Antibody mutations at the surface of a Prevotella BACON domain

The target was a BACON domain-containing protein from Prevotella sp., with this sequence: MKWTSDRPGDPRKITATAEGGTYQLKCTNYGRPWIDNVTSQDTTIFGSSKEQDFRHIKYDWYDVLAKENTFYITLLPNTTGKERKLSIVVTAGDIFDHIEVTQNK

The starting antibody Fv, its heavy chain (HC) and light chain (LC) each numbered sequentially, was: VH: QVQLQQSGAELSKPGASVKMSCKASGYTFTDSTMHWIKQRPGQGLEWIGYINLYSGHIEYNQNFKDKATLTADKSSSTAYMELSSLTSEDSAVYYCARWTEDGFYWGQGTTLTVSS VL: DIQLTQSPSSLAVSAGDNVTMSCKSSQSLSLFPDEPAFLAWYQQKPGQSPKLLIYWTSNRDSGVPDRFTGSGSGTDFTLTISRVQVEDLAIYYCHQDYKGFTFGGGTKLEIK

All structures and binding effects described here were predicted by computation, and none was measured.

The first design, LC L31->Q in CDR-L1, left computed binding about level with the start. Leucine had rested against target H56, whereas glutamine lay along target R55 and hydrogen-bonded to it and to the backbone of A66. Meanwhile LC D34 lost its salt bridge to target K67, which may have offset the gain. The starting antibody remained the incumbent, the best design so far.

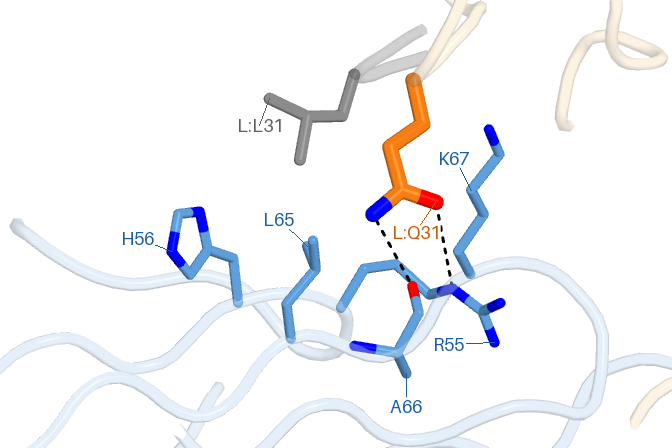
LC L31->Q near target R55, H56 and A66, with the old side chain gray, the new one orange and target residues blue. Throughout, dashed lines are the polar contacts of just the one model drawn; the text goes by what most predictions agree on, which may be fewer bonds.

HC Y27->N + LC W56->F was far less likely to bind, by the model, and was dropped. HC Y27 in CDR-H1 had only grazed target D94, while LC W56 in CDR-L2 had covered target G31 and R32. The variant could not be placed reliably. A smaller ring may have covered that loop poorly, or the tyrosine may have supported its own loop, but the two effects could not be separated.

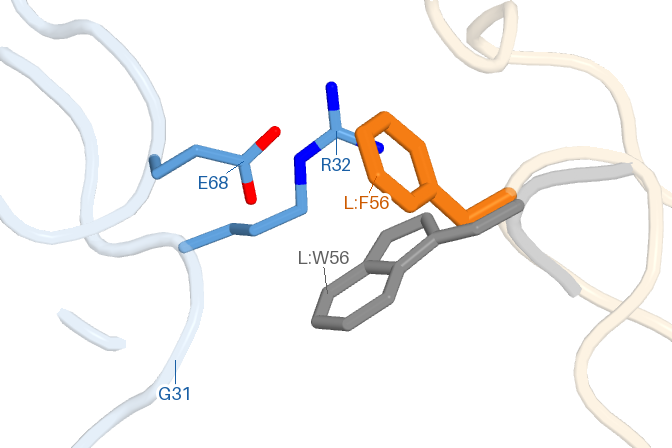
LC W56->F, overlaid on the earlier pose, near target G31, R32 and E68.

HC E101->N in CDR-H3 had no clear effect on predicted affinity and was not kept. Glutamate had contacted target Y30 and hydrogen-bonded to the backbone of G31 and R32. The shorter asparagine gave these up and leaned on target W34. Elsewhere LC Y98 met target D53, and HC D31 lost its backbone bond to target I95, in what seemed an even exchange.

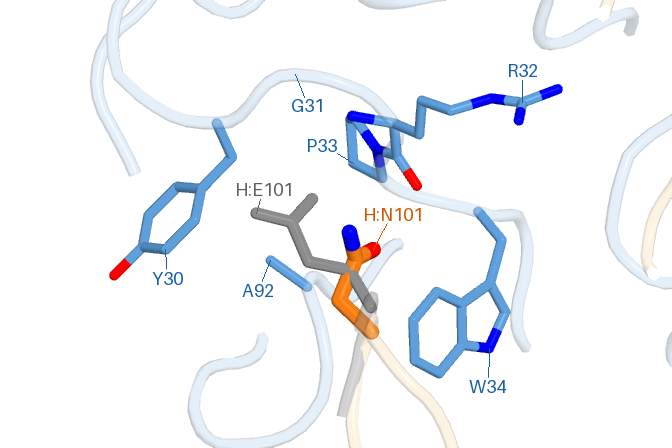
HC E101->N among target Y30, G31, R32 and W34.

With LC Y98->R in CDR-L3, computed binding barely moved, and the incumbent stood. Tyrosine had skimmed target D53 and F54. Arginine formed a salt bridge with D53, but neighboring LC K99 lost contact with that same residue. Exposed charge pairs often gain little over their interactions with water, which may have applied here.

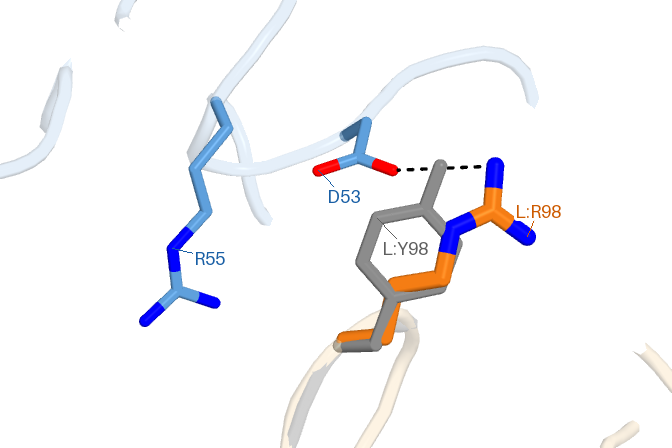
LC Y98->R beside target D53 and R55.

LC F32->Y + LC F101->S was predicted to destabilize the complex severely and was discarded. LC F32 in CDR-L1 had lain against target L65 and K67, and LC F101 in CDR-L3 against target F54. No dependable binding arrangement emerged for the variant. One mutation added a hydroxyl at a nonpolar contact and the other removed an aromatic ring, so either could have been responsible.

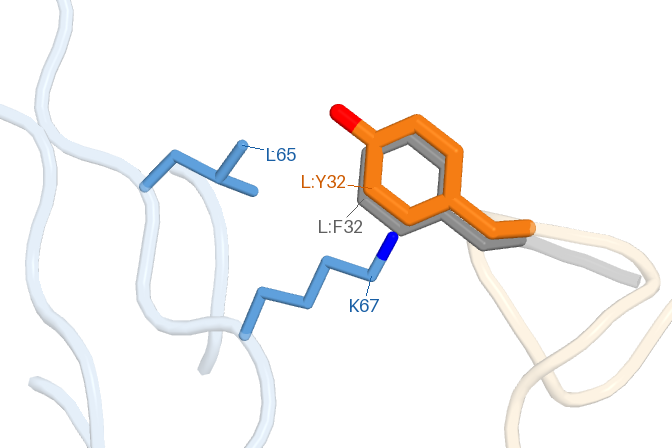
LC F32->Y beside target L65 and K67.

HC Y50->K in CDR-H2 ranked alongside the incumbent without replacing it. Tyrosine had touched and hydrogen-bonded to target S48, while lysine found no lasting partner. HC E59 and LC G100 gained hydrogen bonds to target S49, perhaps compensating for this and for lost contacts with target I95 and D53.

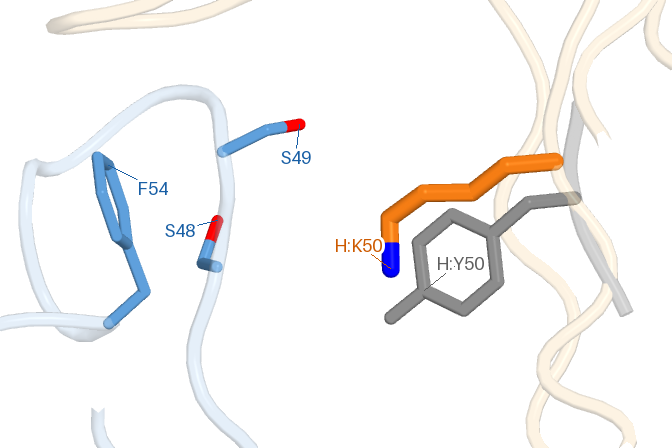
HC Y50->K near target S48, S49 and F54.

HC Y50->H was expected to leave affinity essentially unchanged and was set aside. Histidine hardly reached target S48, and HC E59 also lost its hydrogen bond there, although LC Y98 gained one to target D53. Together, the two replacements suggested that the tyrosine's bond to S48 was dispensable.

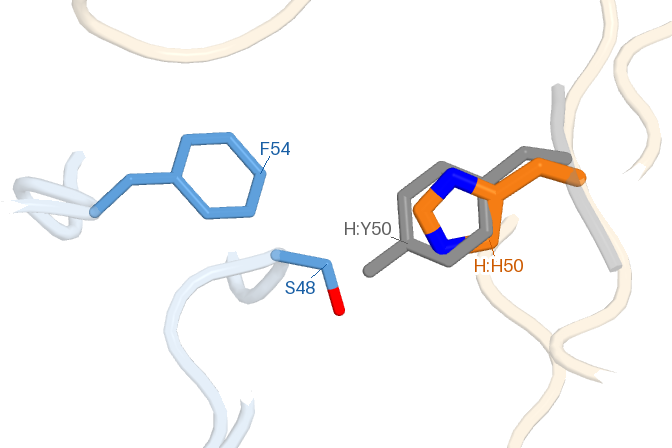
HC Y50->H near target S48 and F54.

For HC E101->Q, computed binding held steady, so the incumbent stayed. Glutamine, as long as glutamate, preserved the contact with target Y30 and the bonds to the G31 and R32 backbone. It added contact with target W34 and a backbone bond to A92. With asparagine also tolerated, the position apparently needed no negative charge.

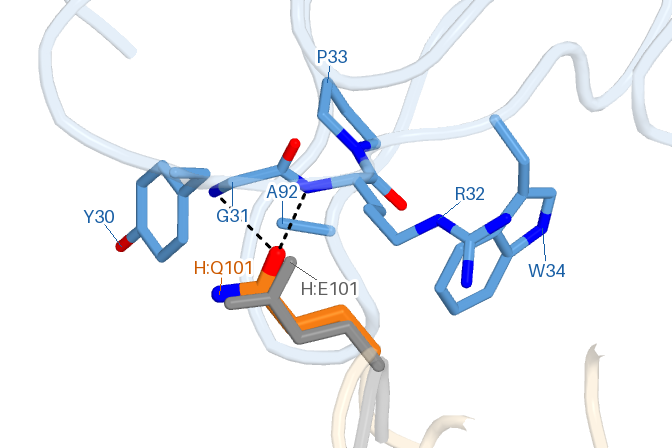
HC E101->Q among target Y30, G31, R32, W34 and A92.

HC N52->E + HC Y54->W, both in CDR-H2, was expected to reduce affinity sharply and was rejected. Asparagine had hydrogen-bonded to target D36. Glutamate touched target F96 but brought a negative charge close to D36. Tryptophan kept the tyrosine's contacts with target V89 and F96 while losing its hydrogen bond to H98. Repulsion was a plausible cause, though neither mutation was tested alone.

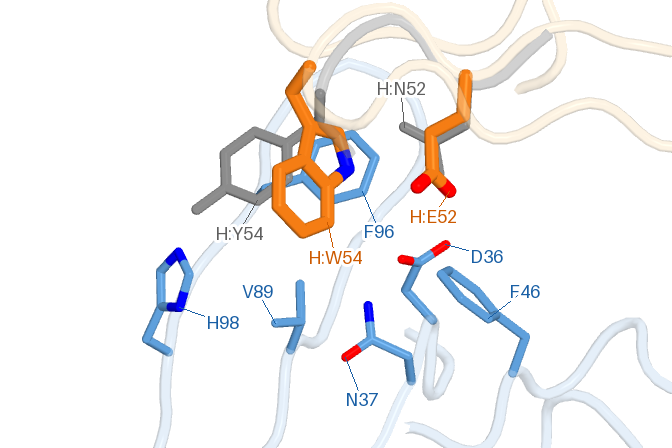
HC N52->E + HC Y54->W near target D36, V89, F96 and H98.

LC D34->Y in CDR-L1 lowered computed binding and was not retained. Aspartate had formed a salt bridge with target K67, whereas tyrosine made no persistent contact. LC F32 also slipped from target L65, and LC P36 no longer lay against target R32. Since the first design had lost the same bridge without penalty, this wider loosening of the loop may have mattered more.

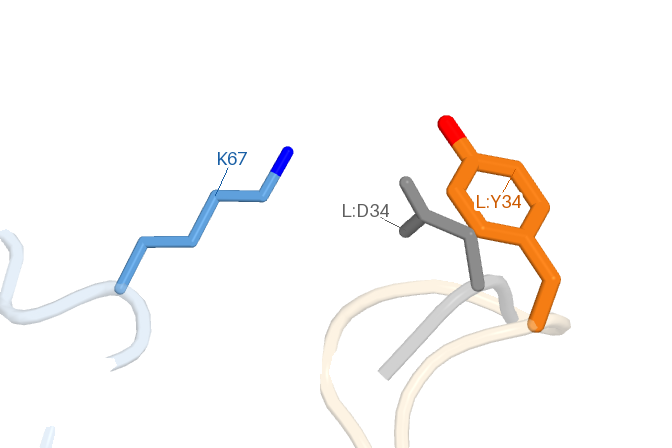
LC D34->Y near target K67.

HC E59->V in CDR-H2 was predicted to stabilize the complex and became the incumbent. Glutamate had touched and hydrogen-bonded to target S48, which valine only brushed. The contacts did not explain the gain. Possibly a partly buried carboxylate had cost more in lost hydration than its bond repaid.

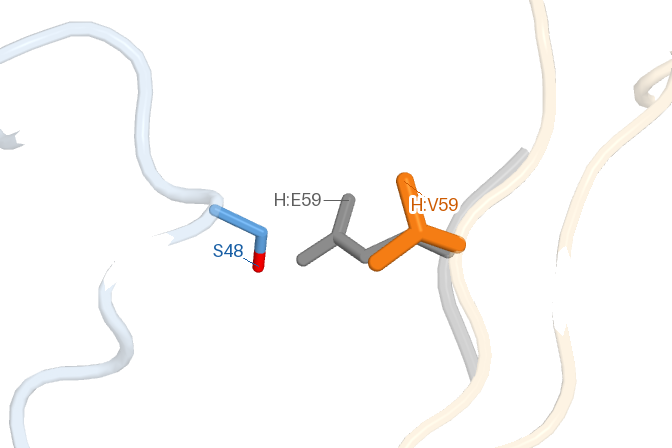
HC E59->V beside target S48.

HC T33->L + LC L31->Q was expected to enhance affinity over that incumbent, and both mutations were carried forward. In CDR-H1, threonine had scarcely reached target G93 and F96, while the larger, nonpolar leucine settled against both. The LC glutamine replaced faint contacts with target H56 and L65 by lying along R55, and LC E35 came against target K67 and E68. The glutamine's earlier neutral result pointed toward the leucine, but that test had used a different background, so credit remained with the pair.

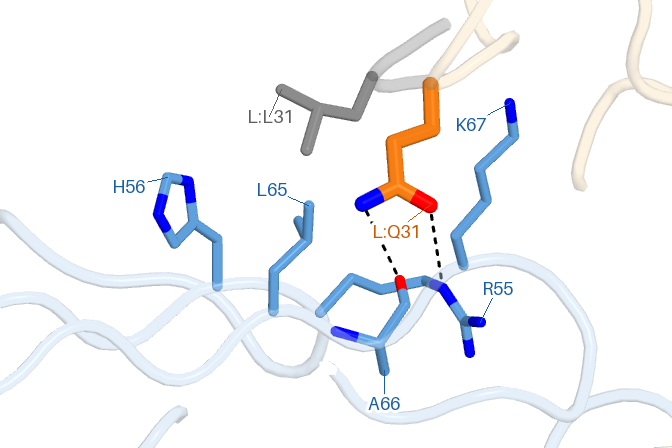
LC L31->Q near target R55, H56 and L65.

With HC R98->N in CDR-H3, computed binding fell steeply, and the mutation was abandoned. Arginine had formed a salt bridge with target D94, and without it the model found no trustworthy placement. Asparagine lacks both the reach and the charge, so this single change suggested that the pairing was an anchor, although arginine may also have shaped the loop.

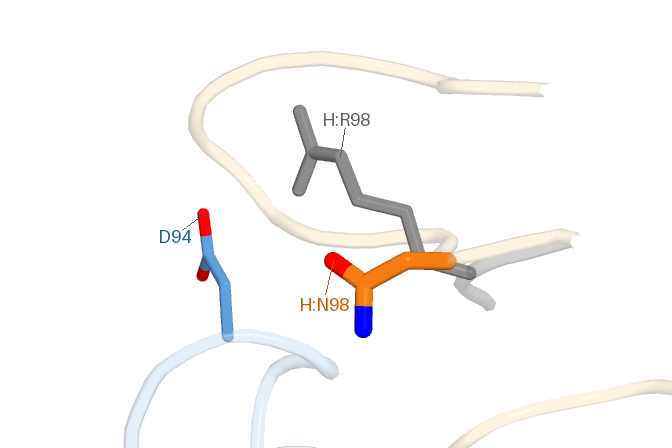
HC R98->N, overlaid on the earlier pose, near target D94.

LC E35->L in CDR-L1 made little difference to predicted affinity and was not adopted. Leucine kept the glutamate's contacts with target K67 and E68 while removing a negative charge from beside E68. That repulsion was perhaps weak, or balanced by the nearby lysine.

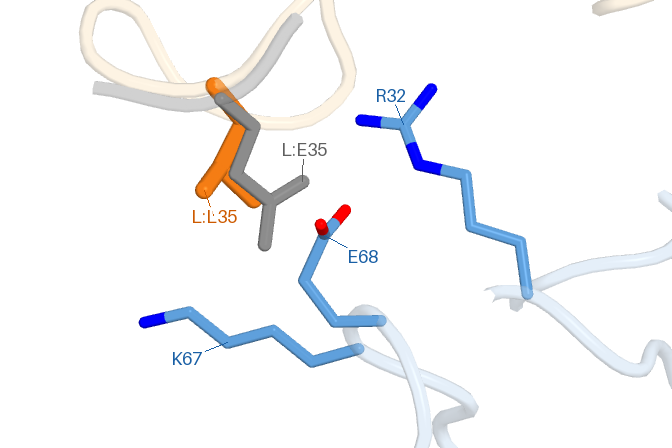
LC E35->L near target R32, K67 and E68.

HC S55->A + LC E35->Q ranked lower than the incumbent and was dropped. In CDR-H2, serine had lightly touched target D36, whereas alanine met target F46. Glutamine retained the contacts with target K67 and E68, and HC Y50 gained a hydrogen bond to target S48. These contacts did not account for the decline, and neither mutation was isolated.

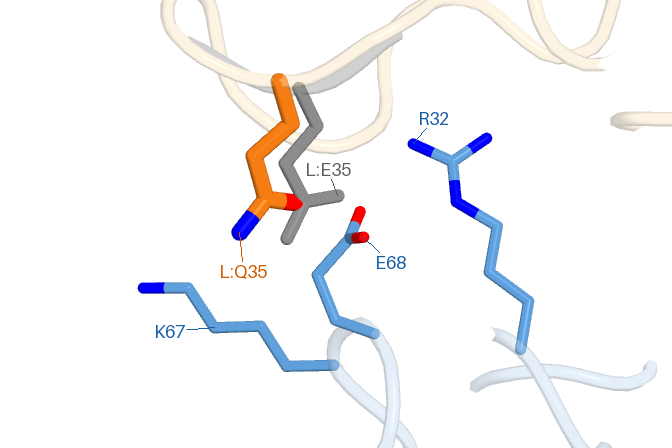
LC E35->Q near target R32, K67 and E68.

HC W99->Q in CDR-H3 raised computed binding and gave a new incumbent. Tryptophan had contacted target W34 and F54, and glutamine kept only W34. However, HC S32 now met target D94, HC L33 formed a backbone bond with target G93, and HC N52 reached target F96, although HC Y54 lost its bond to target H98. Removing the bulky ring may have let the heavy chain sit closer to the target's G93 to F96 segment.

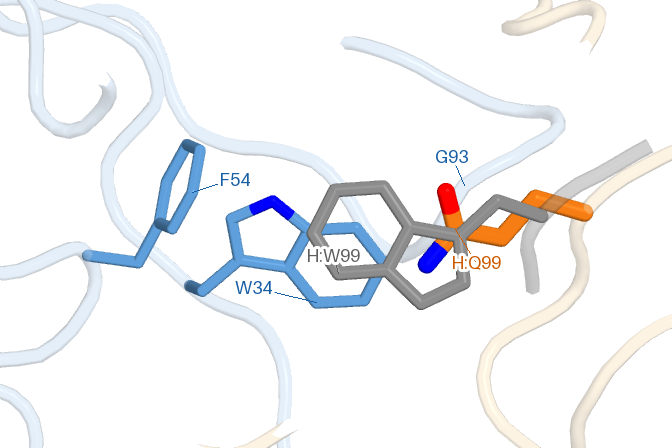
HC W99->Q near target W34, F54 and G93.

HC L33->T + LC Q31->G was predicted to destabilize the complex, leaving the incumbent in place. Threonine lost the leucine's backbone bond to target G93 and its close contact with F96. Glycine gave up the glutamine's bonds to target R55 and A66, and HC T100 left target D94. A new salt bridge between LC E35 and target R32 apparently did not compensate. The result again supported the pair without dividing the credit.

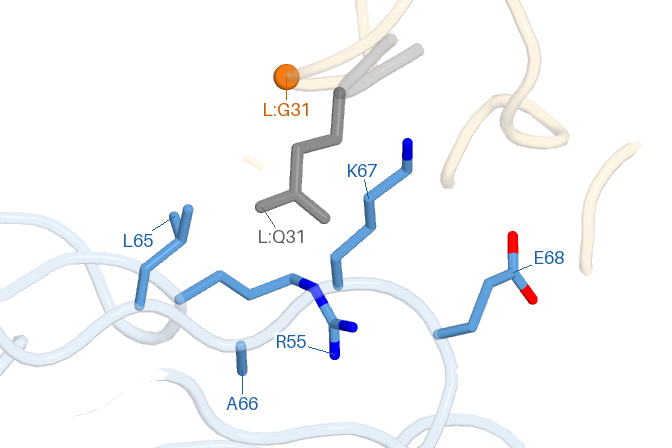
LC Q31->G near target R55 and A66.

The best design combined HC T33->L + HC E59->V + HC W99->Q + LC L31->Q. It had a confidently modelled interface and was far more likely to bind than the start, by the model. Its sequence was: VH: QVQLQQSGAELSKPGASVKMSCKASGYTFTDSLMHWIKQRPGQGLEWIGYINLYSGHIVYNQNFKDKATLTADKSSSTAYMELSSLTSEDSAVYYCARQTEDGFYWGQGTTLTVSS VL: DIQLTQSPSSLAVSAGDNVTMSCKSSQSLSQFPDEPAFLAWYQQKPGQSPKLLIYWTSNRDSGVPDRFTGSGSGTDFTLTISRVQVEDLAIYYCHQDYKGFTFGGGTKLEIK

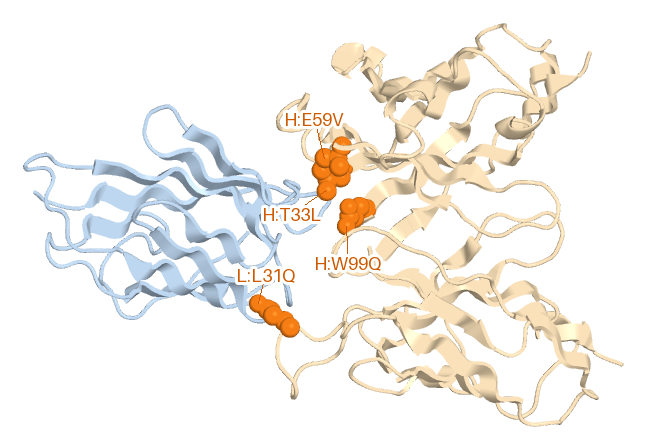
The whole final complex, with the target pale blue, the binder pale orange and side chains that differ from the start as orange spheres.

Overall, the predictions favored a close heavy-chain fit along target G93 to F96, with arginine at HC 98 facing D94 and glutamine rather than tryptophan at HC 99 beside W34. They favored valine over glutamate at HC 59 near target S48. As a pair, they favored nonpolar leucine at HC 33 against target F96 and hydrogen-bonding glutamine at LC 31 beside target R55 and A66.

Evidence from double mutations more tentatively supported a neutral hydrogen-bonding residue at HC 52 facing target D36, and keeping the aromatics HC Y27, HC Y54, LC F32, LC W56 and LC F101. HC 50, HC 101, LC 98 and, for leucine, LC 35 tolerated change without predicted gain. The changes to avoid were removing HC R98, placing tyrosine at LC 34 and, probably, bringing an acid next to target D36.